Interviewer: The target is the YokE-like PH domain-containing protein from Lactobacillus, and the sequence may be one domain of it.
Target sequence: MSKNNDIYIENRASSAAKKINKLNIPDEIKKQLIDKKVFDFWFNNKELRALSDNIDIAGGESIQYAASGNYDNHTALIICTNMRVMIINKNMFIGGDFTDIPLNMINGVSIKTRLFLSDIQITNGATNIFLNDLDKTAAPILADTIKSRSKNYQQSIQSAQYKIQQKILKI
Starting binder, a nanobody: QVQLVESGGGLVQAGGSLRLSCAASGFDFGSHPMYWYRQAPGKEREWVAAISPDGTLTEYADSVKGRFTISRDNAKNTVYLQMNSLKPEDTAVYYCYVKDESPYWGQGTQVTVSA

Folding the sequences together gives this model.
């Protein structure tokens, strides 16, 4: 039931917030993760430093949601920002691998929910990106976040192009 | 801390059977679902089976339904995969997996099915 999912998310998010606050990452990143109630989240300072080093907070980039899953044979952290989807693979020997999918390149997002886990497929132009074995409560939230932010990003680009066109016409 | 150790892999003829075991330690085993994955040469790792904490609910990939059975013994902190009617395409490294606050993988056990 929806009430049971809300309790599950709140309990997991409360536990995750305690761990997030102990991380050696910028306070703004901690705040954003906690405010979005990110709960399905492994905590490795190396991977989270890769996130904090690459996210453009000063340019207005913000975290919208995140969850963990499997990508390209590795455990990965998947982050949706207002600009892109970031995939940070766990690398047991070297720093994390980083994959970046701009929102304007996303053509579709689908989800398959199994009894215990969920899978997300992102269509990125001519390629498909498979994110597997996500928490079945977190995965729909992540998929809906990616869908919504991809739509908002397309609308923002169209508005900017319209304003440029209006300037040209008024010359 | 969290340790998952798979065993029971080996070489078997097509149509044969194997039973894999995964000994778990370092977490509350009886409160977590457990999973089996496999990775064939040159392919991505794929999910095979899952089992609920009390062992009453199971789920299987379509490619193994009716041939594989996942089970667990919470008194021994062990999850099992009974593999029957093995086919050459079942050849892979088989991994035990648990997702708690972080994901944990075993080191894997090789299963080779000869024609």
């Amino acid at each position: 039931m929806s009430k049971n999912n809300d309790i599950y998310i709140e309990n997991r998010a409360s536990s995750a917030a305690k761990k997030i606050n102990k991380l050696n990452i910028p306070d703004e990143i901690k705040k954003q993760l906690i405010d979005k109630k990110v709960f399905d989240f492994w905590f490795n300072n190396k991977e989270l430093r890769a996130l904090s080093d690459n996210i453009d907070i000063a340019g207005g980039e913000s975290i919208q949601y995140a969850a963990s899953g499997n990508y390209d044979n590795h455990t990965a952290l998947i982050i949706c920002t207002n600009m892109r989807v970031m995939i940070i693979n766990k690398n047991m020997f070297i720093g994390g691998d980083f994959t970046d999918i701009p929102l304007n390149m996303i053509n579709g997002v689908s989800i398959k929910t199994r009894l215990f886990l969920s899978d997300i497929q992102i269509t990125n132009g001519a390629t498909n990106i498979f994110l597997n074995d996500l928490d079945k409560t977190a995965a729909p939230i992540l998929a809906d976040t990616i869908k919504s932010r991809s739509k908002n990003y397309q609308q923002s680009i169209q508005s900017a192009q319209y304003k440029i066109q209006q300037k040209i016409l008024k010359i | 801390q969290v340790q998952l150790v798979e065993s029971g892999g080996g070489l078997v003829q097509a149509g044969g059977s194997l039973r894999l075991s995964c000994a778990a330690s370092g977490f509350d085993f009886g409160s977590h679902p457990m999973y089996w994955y496999r990775q064939a040469p040159g392919k991505e790792r794929e999910w095979v089976a899952a089992i609920s904490p009390d062992g009453t609910l199971t789920e299987y990939a379509d490619s193994v339904k009716g041939r594989f059975t996942i089970s667990r013994d919470n008194a021994k902190n062990t999850v099992y995969l009974q593999m029957n009617s093995l086919k050459p395409e079942d050849t892979a490294v088989y991994y035990c997996y648990v997702k708690d606050e972080s994901p944990y993988w075993g080191q894997g056990t090789q299963v080779t099915v000869s024609a």
Both the structures and the verdicts on whether a replacement helps, hurts or leaves binding alone are computed, not measured.

Interviewer: Take K99R first. If this mutant were built, would it beat the baseline at binding the target?

Designer: Most likely, yes, and by a large predicted margin, so Arg99 is carried forward. Counting straight along the chain, position 99 is in CDR3. Lys99 forms a salt bridge with the target's Asp40 and hydrogen-bonds to Ser68 and to the backbone of Ser68 and Asp133. Arg99 keeps the salt bridge and the backbone bonds, and adds packing on Leu117. The likely reason is that arginine keeps the positive charge while offering a larger side chain.

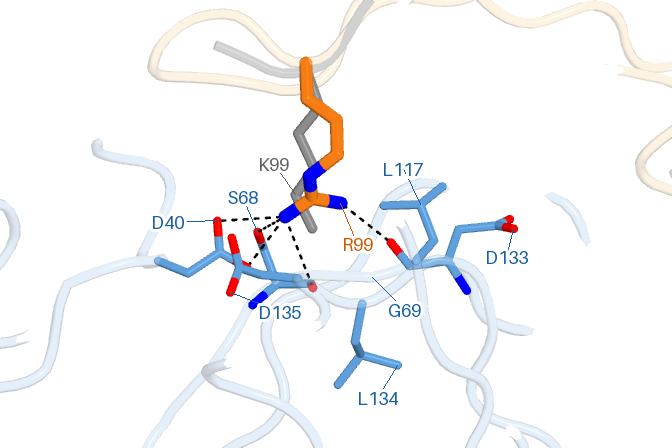
K99R, with the old side chain in gray, the new one in orange and the target's residues, including Asp40, Ser68, Leu117 and Asp133, in blue. Each close-up shows one of several predicted models, with close polar atoms joined by dashes; the discussion ignores those that don't recur across predictions.

Interviewer: Next, Y35M/E59Y/Y97L/P103W. Would this set be worth keeping?

Designer: No, predicted binding declines sharply, and the baseline stands. In the baseline, Tyr35 in CDR1 packs on the target's Phe116 and Leu117. Glu59 in CDR2 lies on Arg114 and Leu115 and hydrogen-bonds to Leu115's backbone. In CDR3, Pro103 rests on Trp42 and Thr75, while Tyr97 only grazes Asn70 and Asp133. The mutant has no reliable predicted placement, so its new contacts can't be read, and the four replacements can't be judged separately.

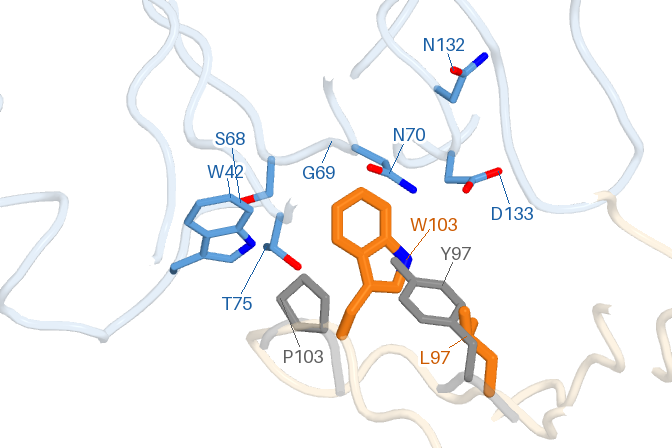
P103W and Y97L, drawn with target residues including Trp42, Asn70, Thr75 and Asp133.

Interviewer: S52D, in CDR2. Does binding get worse or better?

Designer: Worse, most likely, though not drastically. Ser52 packs on the target's Phe116, and so does Asp52, so the contacts alone don't explain the drop. A plausible reason is that a negative charge is a poor neighbor for an aromatic ring. Ser52 stays.

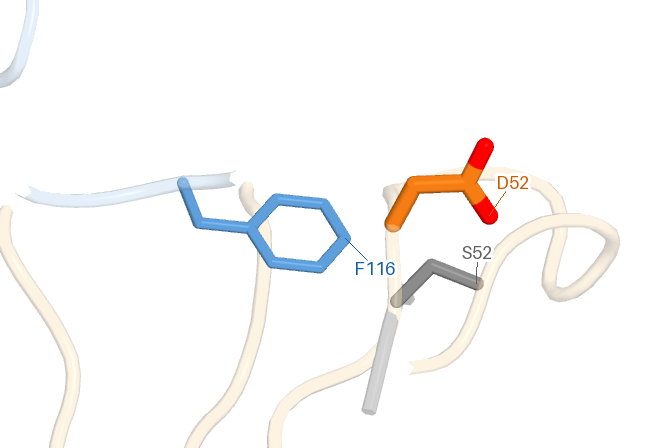
S52D beside the target's Phe116.

Interviewer: T56S, also in CDR2. Would that mutant beat the baseline?

Designer: Probably not; the prediction has them about even. Neither Thr56 nor Ser56 keeps any steady contact with the target, and losing one methyl group there would be expected to matter little. The baseline keeps Thr56.

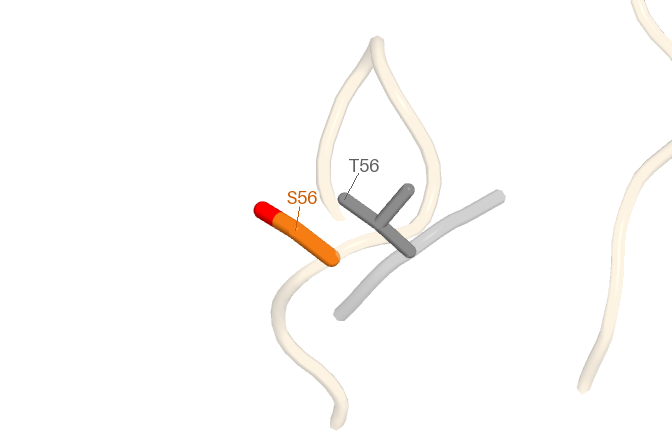
T56S, where no target residue is close enough to be drawn.

Interviewer: Now P33L/S52T/E101D/S102H. Is this combination worth adopting?

Designer: No, binding is expected to fall a long way, so none of it is kept. Pro33 and Ser52 both pack on the target's Phe116, and Glu101 in CDR3 makes a salt bridge with Lys19. Ser102 merely skims Trp42, Phe43 and Lys90. The model can't settle on a binding arrangement for the mutant. With four changes at once, the cause stays open.

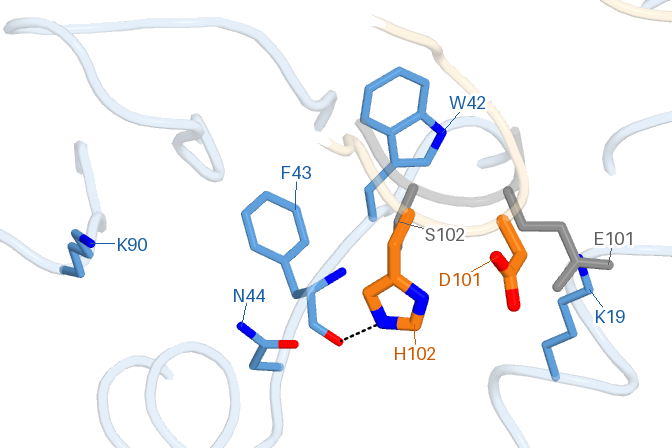
E101D and S102H, near the target's Lys19, Trp42, Phe43, Asn44 and Lys90.

Interviewer: Consider P103K by itself. Better or worse?

Designer: Much worse, by prediction, and Pro103 stays. It packs on the target's Trp42 and Thr75. With Lys103 there is no dependable pose to inspect. One inference is that a charged side chain is a poor substitute for a nonpolar one against Trp42.

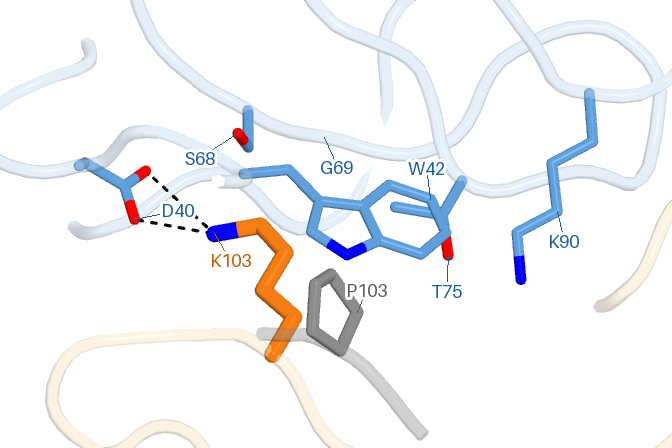
P103K, with target residues including Asp40, Trp42, Thr75 and Lys90.

Interviewer: Same position, P103L. Would it beat the baseline?

Designer: Most likely, yes, by a wide predicted margin, and Leu103 joins the baseline. It still packs on the target's Trp42 and Thr75, and it adds Asn70 and His74. The binder's own backbone at 103 now hydrogen-bonds to Thr75. Nearby, Tyr97 gains packing and a hydrogen bond on Asp133. Arg45, in the framework, swaps a backbone hydrogen bond to Asn73 for packing on it, and Tyr37 no longer packs on Asp133. Leucine's larger nonpolar side chain probably suits this patch.

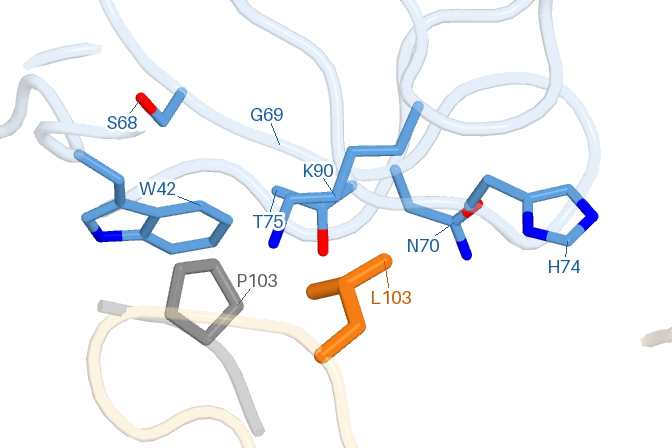
P103L, among target residues including Trp42, Asn70, His74 and Thr75.

Interviewer: S102K, one position earlier. Is it worth keeping?

Designer: Not especially; predicted binding barely changes, and Ser102 remains. Ser102 hydrogen-bonds to the target's Thr75. Lys102 gives that up and only brushes Thr75 and Trp42. The lost bond apparently counts for little here.

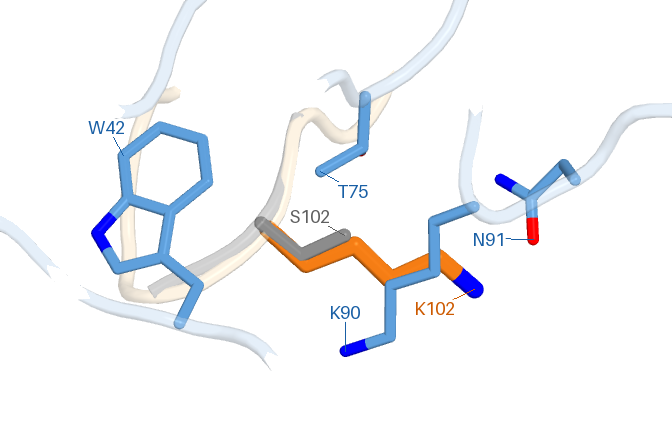
S102K, near the target's Trp42, Thr75, Lys90 and Asn91.

Interviewer: P33R, in CDR1. Does binding get better or worse?

Designer: Much worse, the prediction says, so Pro33 stays. Arg33 still packs on the target's Phe116, as Pro33 does, but neighboring Tyr35 loses its own packing on that ring. Perhaps the bulky, charged arginine crowds the tyrosine out.

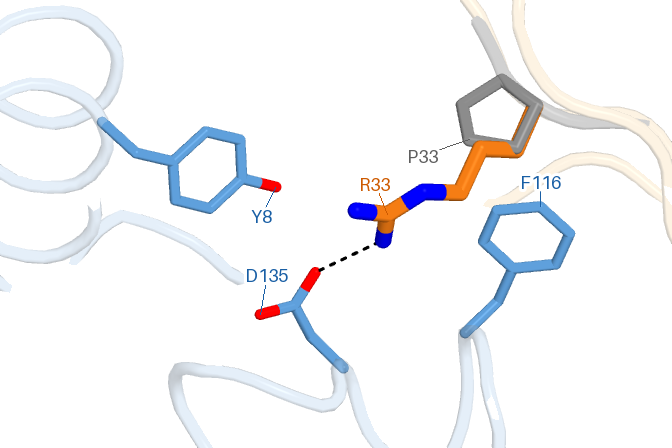
P33R, with the old binder laid onto the new pose, near the target's Tyr8, Phe116 and Asp135.

Interviewer: Then Y35D/I51L/Y97T/E101D. Would this mutant beat the baseline?

Designer: Probably not; it is predicted to fall far short, and the baseline is unchanged. Asp35 gains a salt bridge with the target's Arg114, but Tyr35's packing on Phe116 and Leu117 goes. Thr97 loses Tyr97's hold on Asp133. Asp101, one carbon shorter than Glu101, no longer reaches Lys19. Position 51 only grazes Phe116 either way. The new salt bridge evidently doesn't make up for the losses, though their shares can't be separated.

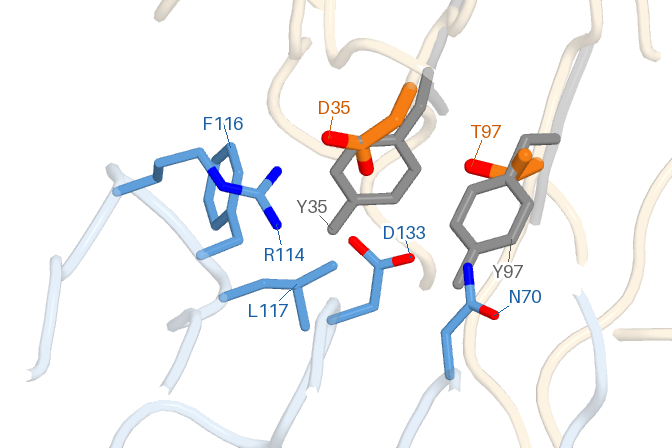
Y35D and Y97T, with the target's Asn70, Arg114, Phe116, Leu117 and Asp133.

Interviewer: P33R/E59Y/R99K/E101L. If adopted, would it be worth keeping?

Designer: No, a large loss of binding is predicted, and nothing is carried over. Arg99 now packs on the target's Trp42, Leu117 and Leu134, besides its salt bridge with Asp40 and its hydrogen bonds to the backbone of Ser68 and Asp133. Glu59 holds Leu115's backbone, and Glu101 pairs with Lys19. The mutant's placement is too uncertain to compare. P33R is already predicted to be harmful alone, but the other three can't be assessed from this.

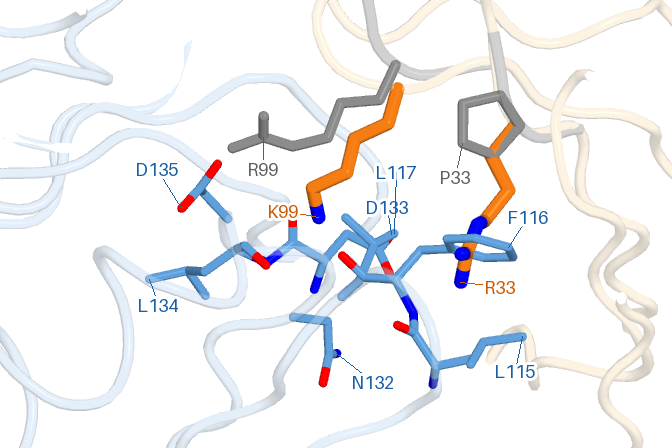
R99K and P33R, with the mutant laid onto the earlier pose, near target residues including Phe116, Leu117, Asp133 and Leu134.

Interviewer: L57F/Y97F/R99L/S102A. Worse or better?

Designer: Worse, most likely, and by a lot, so the baseline holds. Leu99 can't form the salt bridge that Arg99 makes with the target's Asp40. Phe97 and Ala102 lack the side-chain groups that let Tyr97 bond to Asp133 and Ser102 to Thr75. Leu57 only touches Leu115 and Phe116 lightly. Loss of polar contacts is a reasonable suspicion, but no trustworthy pose confirms it, and no single change can be blamed.

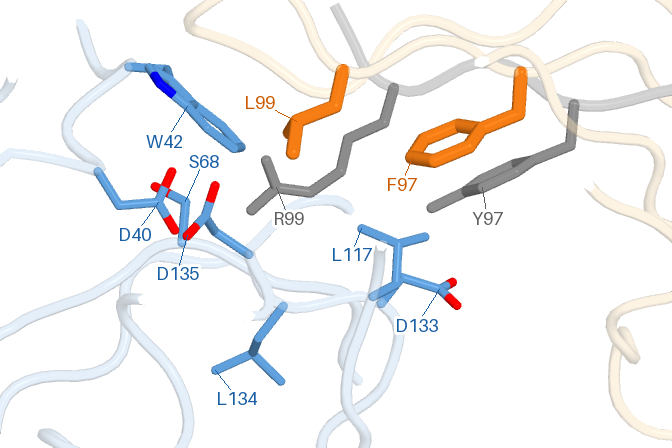
R99L and Y97F, with target residues including Asp40, Trp42, Ser68 and Asp133.

Interviewer: D28T/P33N/S102K/L103I. Would this one beat the baseline?

Designer: Most likely, yes; a clear improvement is predicted, and all four replacements are carried forward. Position 28 has no steady contact before or after. Asn33 keeps the packing on the target's Phe116. Lys102 trades Ser102's hydrogen bond for packing on Thr75, despite sitting near the like-charged Lys90. Ile103 gives up Trp42 but keeps Asn70, His74, Thr75 and the backbone hydrogen bond to Thr75. The contacts don't show where the gain comes from, and it belongs to the set.

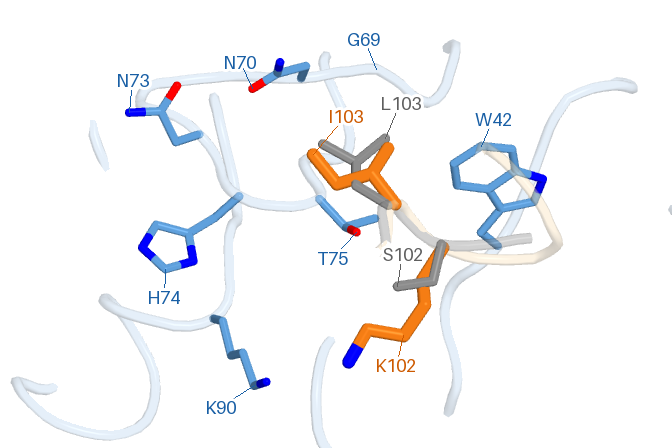
L103I and S102K, with target residues including Trp42, Asn70, His74, Thr75 and Lys90.

Interviewer: R99G. Is it worth keeping?

Designer: No, predicted binding drops steeply, and Arg99 stays. Glycine has no side chain to replace the salt bridge with the target's Asp40, the hydrogen bonds or the packing. The binder settles in a different pose, where Gly99 is only loosely near Tyr8, Arg12 and Asp135. Losing the arginine's anchor probably accounts for much of this.

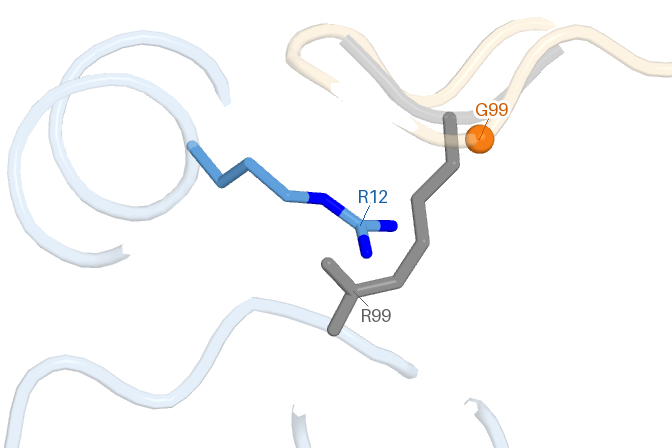
R99G, with the old binder laid onto the new pose, near the target's Arg12.

Interviewer: S52Y. Does binding get better or worse?

Designer: Much worse, most likely, so Ser52 remains. The serine packs on the target's Phe116, but the tyrosine mutant gives no firm pose. Tyrosine is far larger, so lack of room is a fair guess.

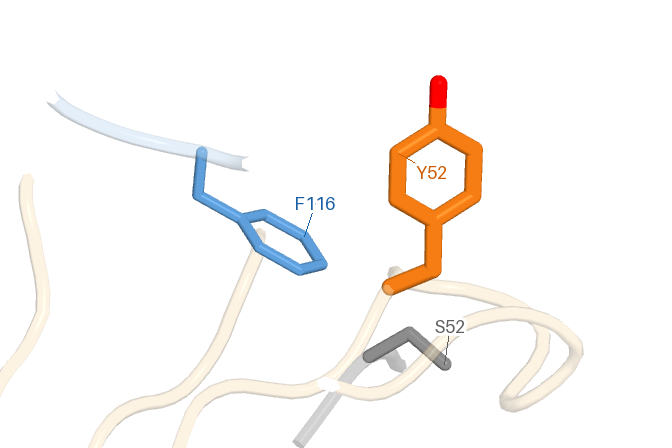
S52Y beside the target's Phe116.

Interviewer: And K102M. Would it beat the baseline?

Designer: Probably not; it is predicted to fall far short, and Lys102 stays. Met102 packs on the target's Phe43 instead of Thr75, and the whole pose shifts. Glu59 loses its packing on Arg114, and Tyr97 its hydrogen bond to Asp133. Tyr37, Glu44 and Arg45 pick up contacts with Asp133 or Asn73, evidently too little to compensate. Removing a positive charge near Lys90 might have seemed helpful, so the contacts don't fully explain the result.

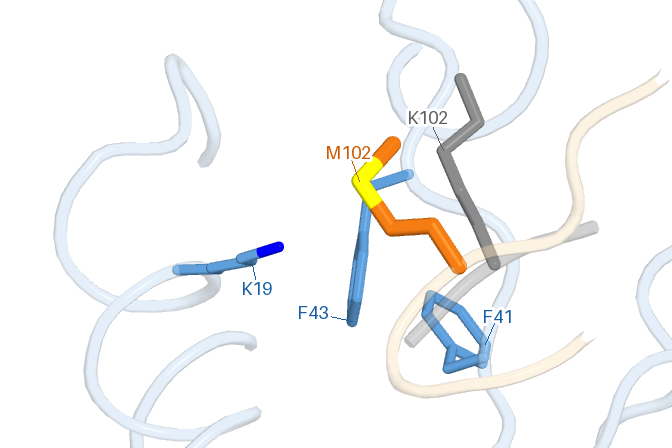
K102M, with the old binder laid onto the new pose, near the target's Lys19, Phe41 and Phe43.

Interviewer: Which design finishes as the best?

Designer: The one carrying D28T/P33N/K99R/S102K/P103I relative to the start. It is predicted to bind far better than the starting nanobody.
Final binder: QVQLVESGGGLVQAGGSLRLSCAASGFTFGSHNMYWYRQAPGKEREWVAAISPDGTLTEYADSVKGRFTISRDNAKNTVYLQMNSLKPEDTAVYYCYVRDEKIYWGQGTQVTVSA

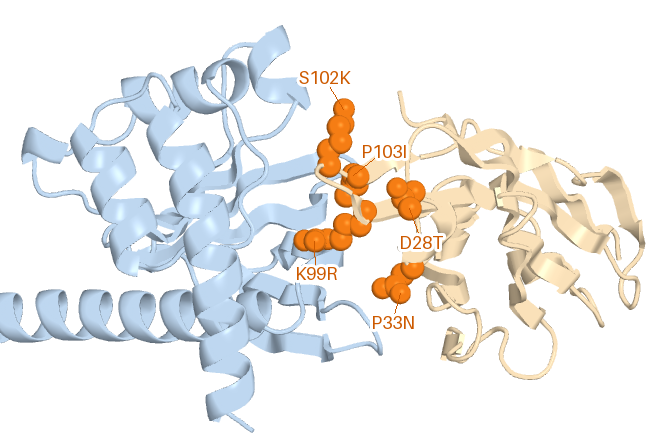
The whole final complex, with the target in pale blue, the binder in pale orange and the side chains that differ from the start as orange spheres.

Interviewer: So what does this target want from a binder?

Designer: The predictions favor an arginine at 99 above all: long and positively charged, to meet the target's Asp40 and the backbone of Ser68 and Asp133. Lysine is predicted to be weaker there, and glycine much weaker. Position 103 favors a branched nonpolar side chain against Asn70, His74 and Thr75. Leucine is predicted to beat proline, isoleucine works within a winning set, and lysine fares badly.

Around Phe116, position 52 should stay a small, uncharged serine, since aspartate and tyrosine both lose. Position 33 accepts proline, or asparagine as part of a set, but not arginine. Position 102 is harder to read: serine and lysine come out even in one background, while methionine does badly in a later one.

Tyr35, Glu59, Tyr97 and Glu101 look worth keeping for their contacts with Phe116, Leu115, Asp133 and Lys19. That advice is more tentative, because they change only in groups. Position 56 touches nothing, and swapping threonine for serine there is predicted to change little.